# A Helical Minibinder for the Ribonuclease P Protein

The target is the protein component of ribonuclease P, the enzyme that trims the 5′ leader from precursor tRNA. Its binding site spans a helix and neighbouring strands, with aromatic and aliphatic side chains bordered by lysines and an arginine.

Target sequence: MKNFDKFSTNEEFSSVYKVGKKWHCEGVIIFYLNSYEKKIAVVASKKVGKAVVRNRSKRILRALFAKFERYLQDGKYIFVAKNEITELSFSRLEKNLKWGLKKLECFK

Starting binder: MSEEQKEIMSKMSNIYSNMLVLMDMLSGDGDDGDESDDDKQMKRILKFLMTEFMKLMKELIALQ

Computed backbone of the complex, before any changes:
């Protein structure tokens, strides 16, 4: 269970937003769609700030996904950074993501 | 209400909820002169979801 790929098309994104489940955490929203494919995307809300801040937030979420990915069910994941993310420690955001992924039943 | 009607309404509710998330993500006081690729994508997806919502609404009305 390794090597989730990037989303390739707008249709892949559209399908997750159309039929996927979501969970709101402090600092992040998790979208999940059950699938035999293994896909990951990170996105930042305009409310997070300027491009530098948004890109840093996306890098943080990618690092956190890498910590969880081997324990996750197959499927398509979208992590959305919310404005609160800039006020959260890495440890706090990690706990939030872990809880949300558990509530969405994404762990094996 | 029939099972088919309930299914359509459930899909519409989910799409509407996700449309609200996308609209909120786009509502920030960001730099209007430098739209990111994420922003462009969110707008395309929002338009797609609006179209899908309207299709489902037509299906629901047709079952009345």
């Amino acid at each position: 269970m390794k090597n989730f790929d990037k989303f390739s098309t707008n249709e892949e994104f559209s399908s997750v937003y159309k039929v996927g489940k979501k969970w709101h955490c402090e600092g992040v929203i998790i979208f999940y769609l059950n699938s035999y494919e293994k896909k990951i995307a990170v996105v930042a809300s305009k409310k997070v700030g300027k491009a530098v801040v948004r890109n840093r937030s996306k890098r943080i979420l990618r690092a956190l996904f890498a910590k969880f990915e081997r324990y996750l069910q197959d499927g398509k994941y979208i992590f959305v950074a919310k404005n609160e993310i800039t006020e959260l420690s890495f440890s706090r955001l990690e706990k939030n993501l872990k809880w949300g992924l558990k509530k969405l039943e994404c762990f094996k | 209400m029939s099972e088919e009607q309930k299914e359509i309404m459930s899909k519409m509710s989910n799409i509407y909820s996700n449309m609200l998330v996308l609209m909120d993500m786009l509502s920030g006081d960001g730099d209007d002169g430098d739209e990111s690729d994420d922003d462009k994508q969110m707008k395309r997806i929002l338009k797609f979801l609006m179209t899908e919502f309207m299709k489902l609404m037509k299906e629901l009305i047709a079952l009345q």

Every structure and outcome described here is computed rather than measured.

The 64-residue binder presents two helices joined by an acidic loop. Helix 1 meets target K18, K22 and F31, while helix 2 lies along target F13 and Y17 and reaches K58. Each candidate carries substitutions in the template, the best binder so far, and is compared with it.

## Candidate 1

The binder bearing L26→D, D38→F, Q41→Y and R44→T is predicted to underperform the template. Binder D26 gains a salt bridge to target K46, and Y41 spreads over target residues 8–10. However, F38 cannot keep aspartate's salt bridge to target K58 or its hydrogen bond to the A44 backbone, losses that may outweigh the gains.

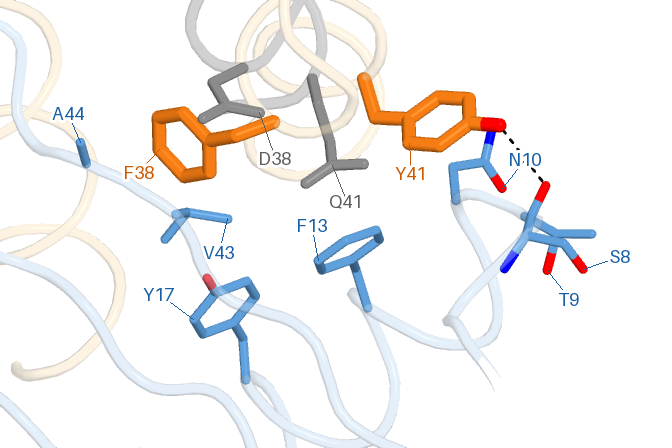
Q41→Y and D38→F near target N10, F13, V43 and A44, with old side chains gray, new ones orange and target residues blue. The close-ups each come from a single predicted structure, whose polar contacts are dashed; the text follows the consensus of the predictions, so the two can differ.

## Candidate 2

The predicted outcome of L22→W and I45→M is a large loss. Both original residues rest against target Y17, and the candidate has no reliable placement. Tryptophan may be too bulky here, though the pair cannot be separated.

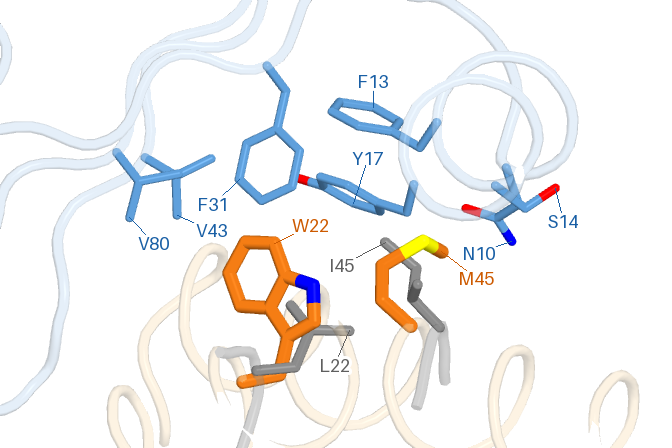
I45→M and L22→W near target F13, Y17 and F31.

## Candidate 3

Think of S2→T, N18→S, I45→M and F48→M as a predicted upgrade to binding. Binder S18 keeps asparagine's hydrogen bonds to target K22 and the Y17 backbone, and now nestles against Y17. In helix 2, M45 adds target N10 and S14 to its F13 and Y17 contacts, while M48 shifts from target K18 toward N10 and E11. Flexible methionines may follow this helical surface more closely; binder T2 makes no lasting contact.

All four substitutions enter the template. Since I45→M is among them, tryptophan becomes the likelier cause of the previous result.

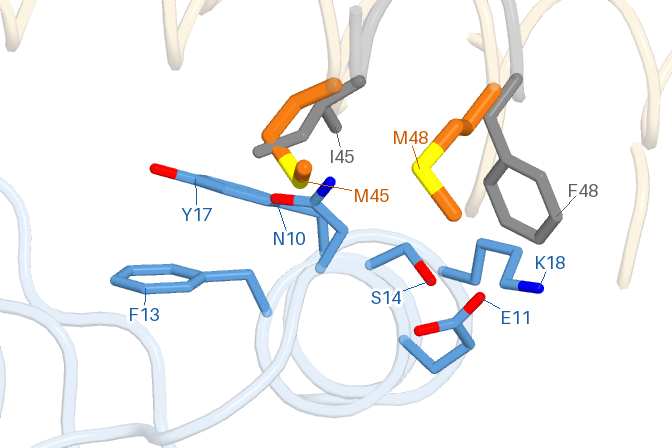
I45→M and F48→M beside target N10, F13, S14 and Y17.

## Candidate 4

Carrying S17→D, D24→Q, D38→T and M48→S, the binder falls far below the template in predicted binding. Salt bridges to target K47 and K58 vanish with the aspartates at 24 and 38, position 17 loses its hydrogen bond to target K22, and binder S48 scarcely reaches the surface. Several anchors seem to go at once.

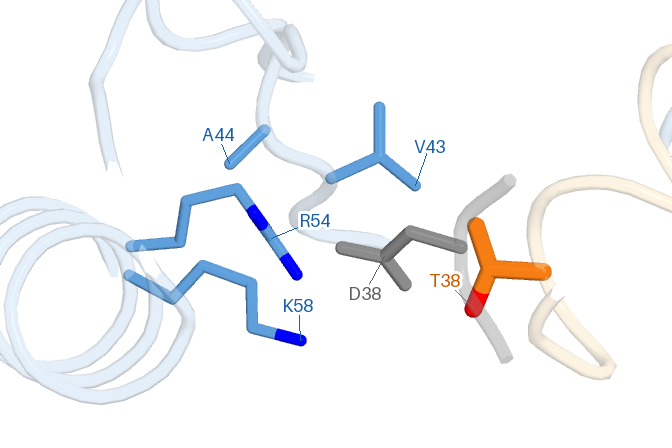
D38→T near target V43, A44, R54 and K58.

## Candidate 5

The binder bearing S17→D, M25→D, S36→G and Q41→R is predicted to perform like the template, which is retained. Binder D25 trades contact with target V43 and V80 for a salt bridge to K82. Target R54 loses binder S36 and D39 as partners but gains D34. These exchanges may cancel, and S17→D appears tolerable in this setting.

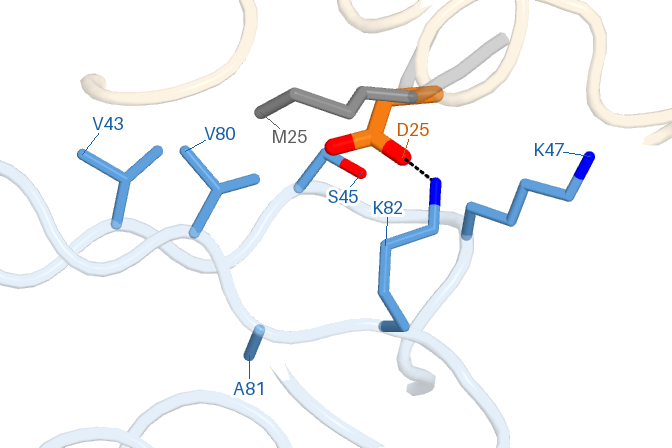
M25→D among target V43, S45, V80 and K82.

## Candidate 6

The computed outcome of G28→K and L49→F is a loss. Binder K28 only grazes target K46, bringing like charges together. F49 adds contact with target S14, but binder N14 loses its hydrogen bonds to target K18, G20 and K22. The larger ring may displace helix 1.

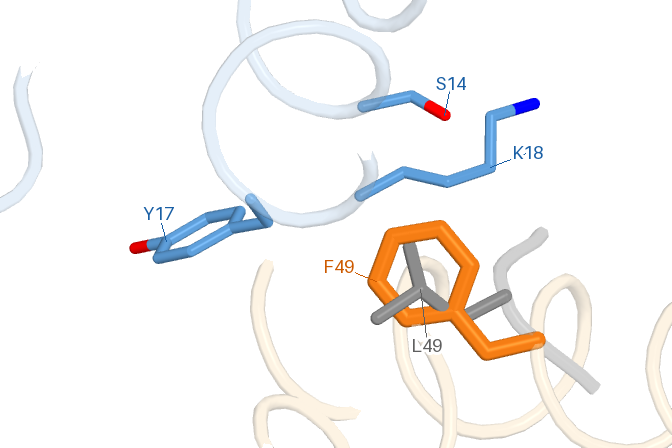
L49→F beside target S14, Y17 and K18.

## Candidate 7

Think of S27→A, Q41→K, M45→F and L49→Q as a steep predicted downgrade. No dependable complex emerges. Replacing both binder M45 and L49, with a rigid ring and a polar amide respectively, plausibly spoils the fit around target Y17.

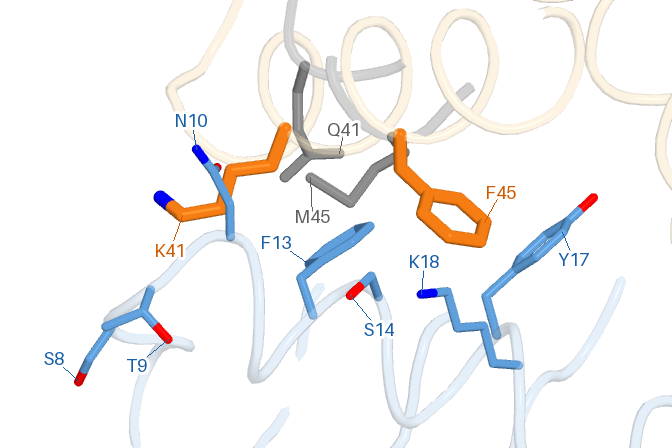
M45→F and Q41→K near target N10, F13 and Y17.

## Candidate 8

With S17→D, S18→A, L22→E and R44→D, the binder is expected to bind far less well than the template. Its placement is uncertain, so explanations are tentative: alanine lacks the hydroxyl of binder S18, and glutamate puts charge where leucine covers target Y17.

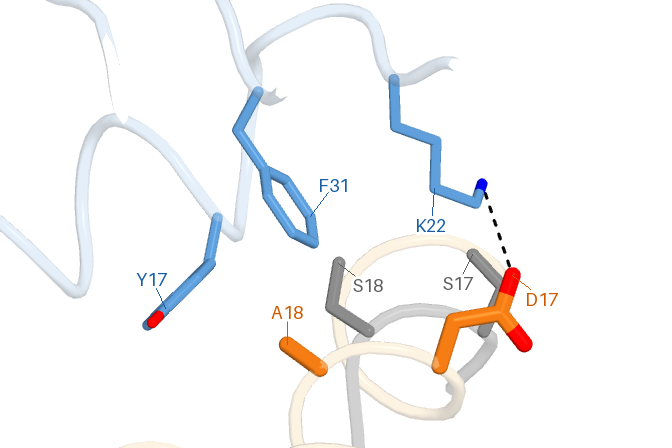
S18→A and S17→D near target Y17, K22 and F31.

## Candidate 9

The binder bearing I15→L and Q41→R is predicted to match the template, and neither substitution is kept. Binder L15 still lies against target K18, and R41 against target F13. The hydrocarbon portions of old and new side chains apparently serve equally well.

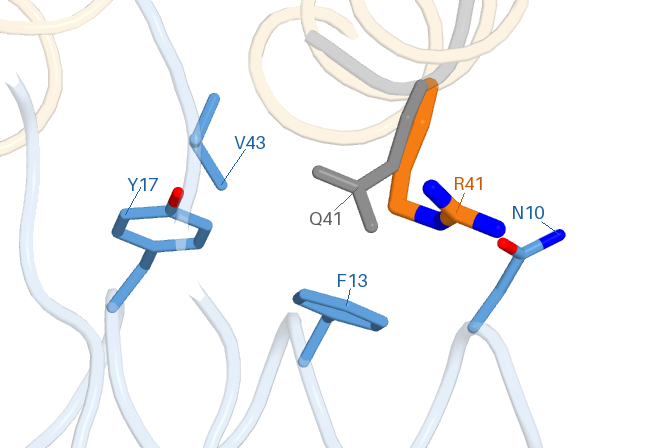
Q41→R near target N10, F13 and Y17.

## Candidate 10

The modelled outcome of S18→W and D32→Y is a large loss, with no trustworthy binding geometry. Binder D32 only brushes target A51, whereas S18 is hydrogen-bonded between target Y17 and K22. Crowding by tryptophan is therefore the likelier explanation.

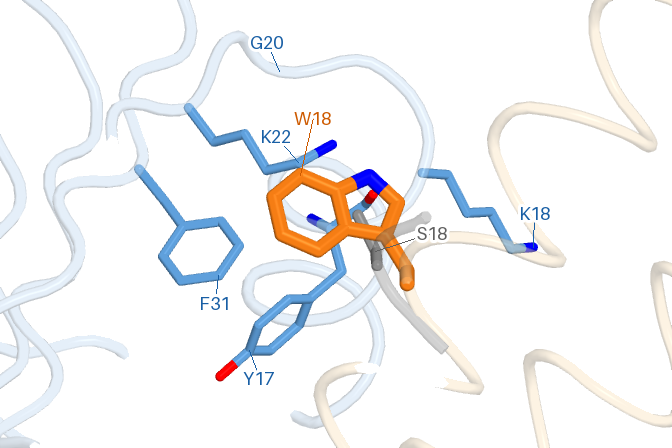
S18→W near target Y17, G20, K22 and F31.

## Candidate 11

Think of L22→F, L26→E, L49→F and E52→L as a major downgrade in predicted binding. Both phenylalanines still meet target Y17, but binder E26 forms no salt bridge and L52 largely withdraws from target K18. Binder N14 loses its hydrogen bonds, as in candidate 6, again suggesting that F49 disturbs helix 1.

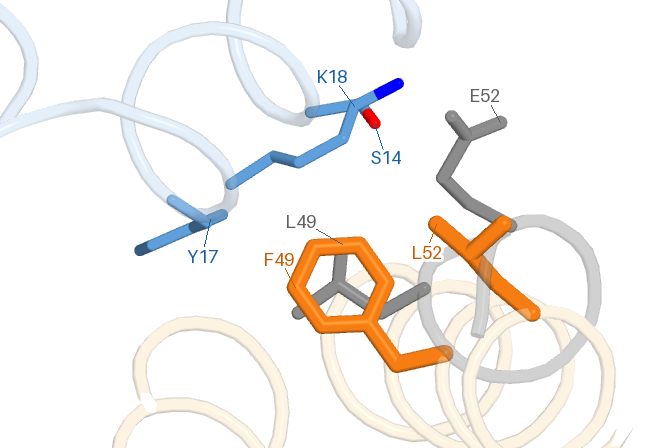
L49→F and E52→L beside target S14, Y17 and K18.

## Candidate 12

Carrying S27→E and E52→I, the binder trails the template in predicted binding. Binder E27 gains a salt bridge to target K47, and I52 retains contact with target K18. The contacts do not explain the decline, although removing an acid beside that lysine may matter.

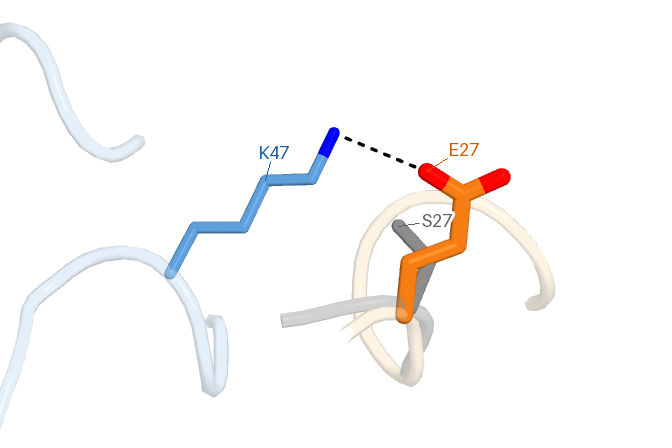
S27→E beside target K47.

## Candidate 13

The binder bearing Q41→N and R44→V is predicted to outperform the template. Binder N41 loosens contact with target F13, and V44, like the arginine, only skims target N10. Elsewhere, binder D39 leaves target R54 for S45 and the K46 backbone, while D24 gains a backbone hydrogen bond to target K47.

Similar gains accompany the loss in candidate 6, so they are an incomplete explanation. Removing positive charge near a basic target may help. Both substitutions enter the template.

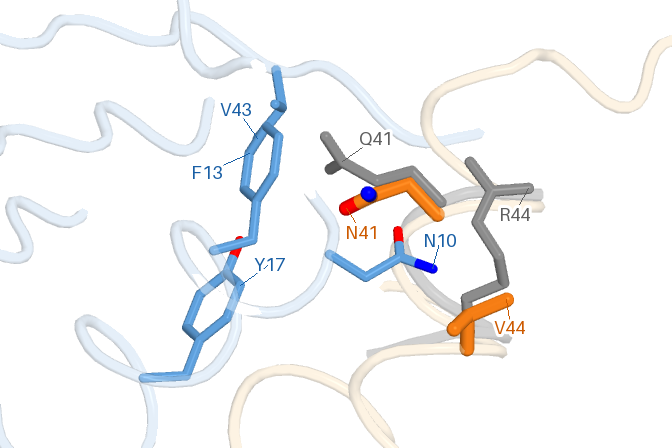
Q41→N and R44→V near target N10, F13 and Y17.

## Candidate 14

The predicted outcome of S18→L, M25→I, D31→E and L49→I is a large loss. The binder shifts: L18 moves toward target H24 and I29, I25 toward K82, and I49 leaves Y17 for K22 and F31. Binder N14 loses its hydrogen bonds, and position 31 its salt bridge to target K50. Without the polar anchor at 18, the helices may slip out of register.

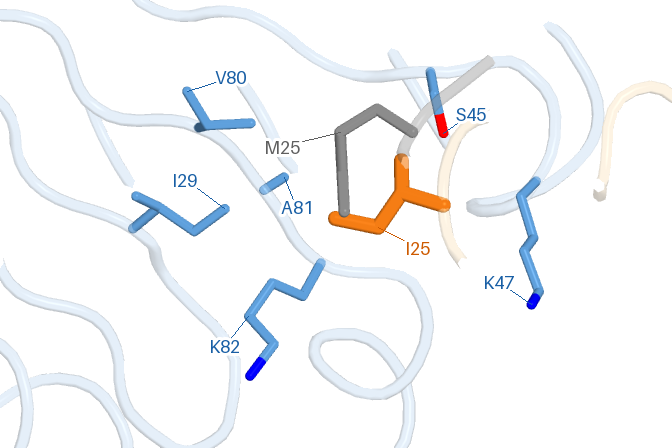
M25→I near target S45, V80 and K82.

## Candidate 15

Think of D24→L, D39→E, N41→S and L49→F as a sharp predicted downgrade. The complex cannot be modelled with confidence. Leucine cannot pair with target K47 as aspartate does, and F49 recurs, but no substitution is isolated.

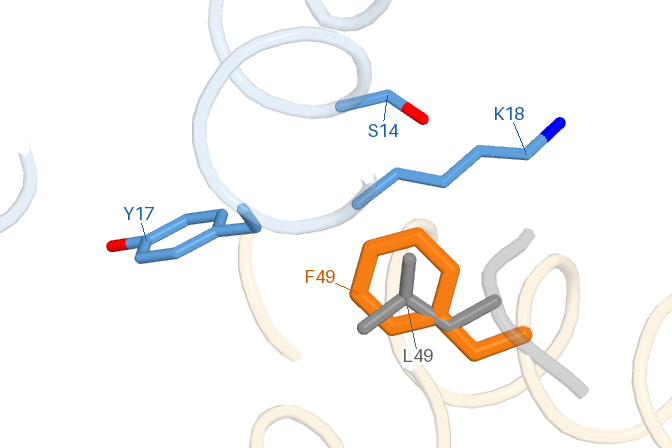
L49→F near target S14, Y17 and K18.

## Candidate 16

With S18→V and D24→L, the binder is computed to bind far less well than the template. Binder V18 touches target K22 but loses serine's hydrogen bonds, and L24 gives up the salt bridge to target K47. Binder I15 and V21 also lose contact with target K18 and F31, respectively. Both sites appear to need polar groups.

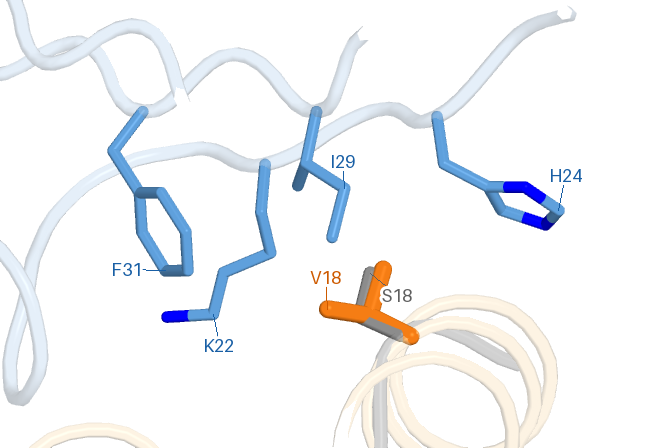
S18→V near target K22, H24, I29 and F31, with the old binder overlaid on the new pose.

## The Final Design

Candidate 13 is the best overall, carrying S2→T, N18→S, Q41→N, R44→V, I45→M and F48→M. Its interface is confidently modelled, and its predicted binding far exceeds that of the starting binder.

Final sequence: MTEEQKEIMSKMSNIYSSMLVLMDMLSGDGDDGDESDDDKNMKVMLKMLMTEFMKLMKELIALQ

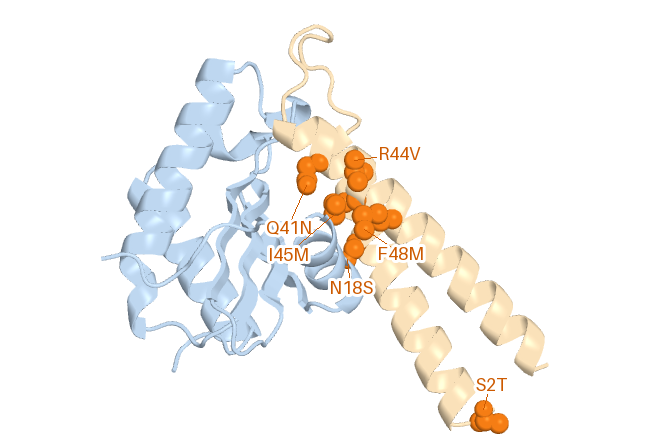
The final complex, with the target pale blue, the binder pale orange and side chains that differ from the start as orange spheres.

## What the Target Favors

The predictions favor flexible or moderately sized nonpolar side chains along the target's F13–Y17 face: methionine at binder positions 45 and 48, and leucine at 22 and 49. Binder V21 and M42 cover the neighbouring strands at target F31 and V43. Polar residues appear to set the register, with binder N14 bonding to the backbone of target K18 and G20, and a small hydrogen-bonding residue at 18 bridging target Y17 and K22.

Around this core, the models favor acids facing basic residues: binder D24 with target K47, D31 with K50, D34 with R54 and D38 with K58. Binder positions 15, 25 and 41 show some tolerance, and the best design has a neutral residue at 44.

The predictions disfavor aromatic rings at binder 22 and 49, nonpolar residues at 18, and removal of the acids at 24, 38 and 52, although each was tested alongside other substitutions. An extra salt bridge at the rim does not by itself ensure better predicted binding.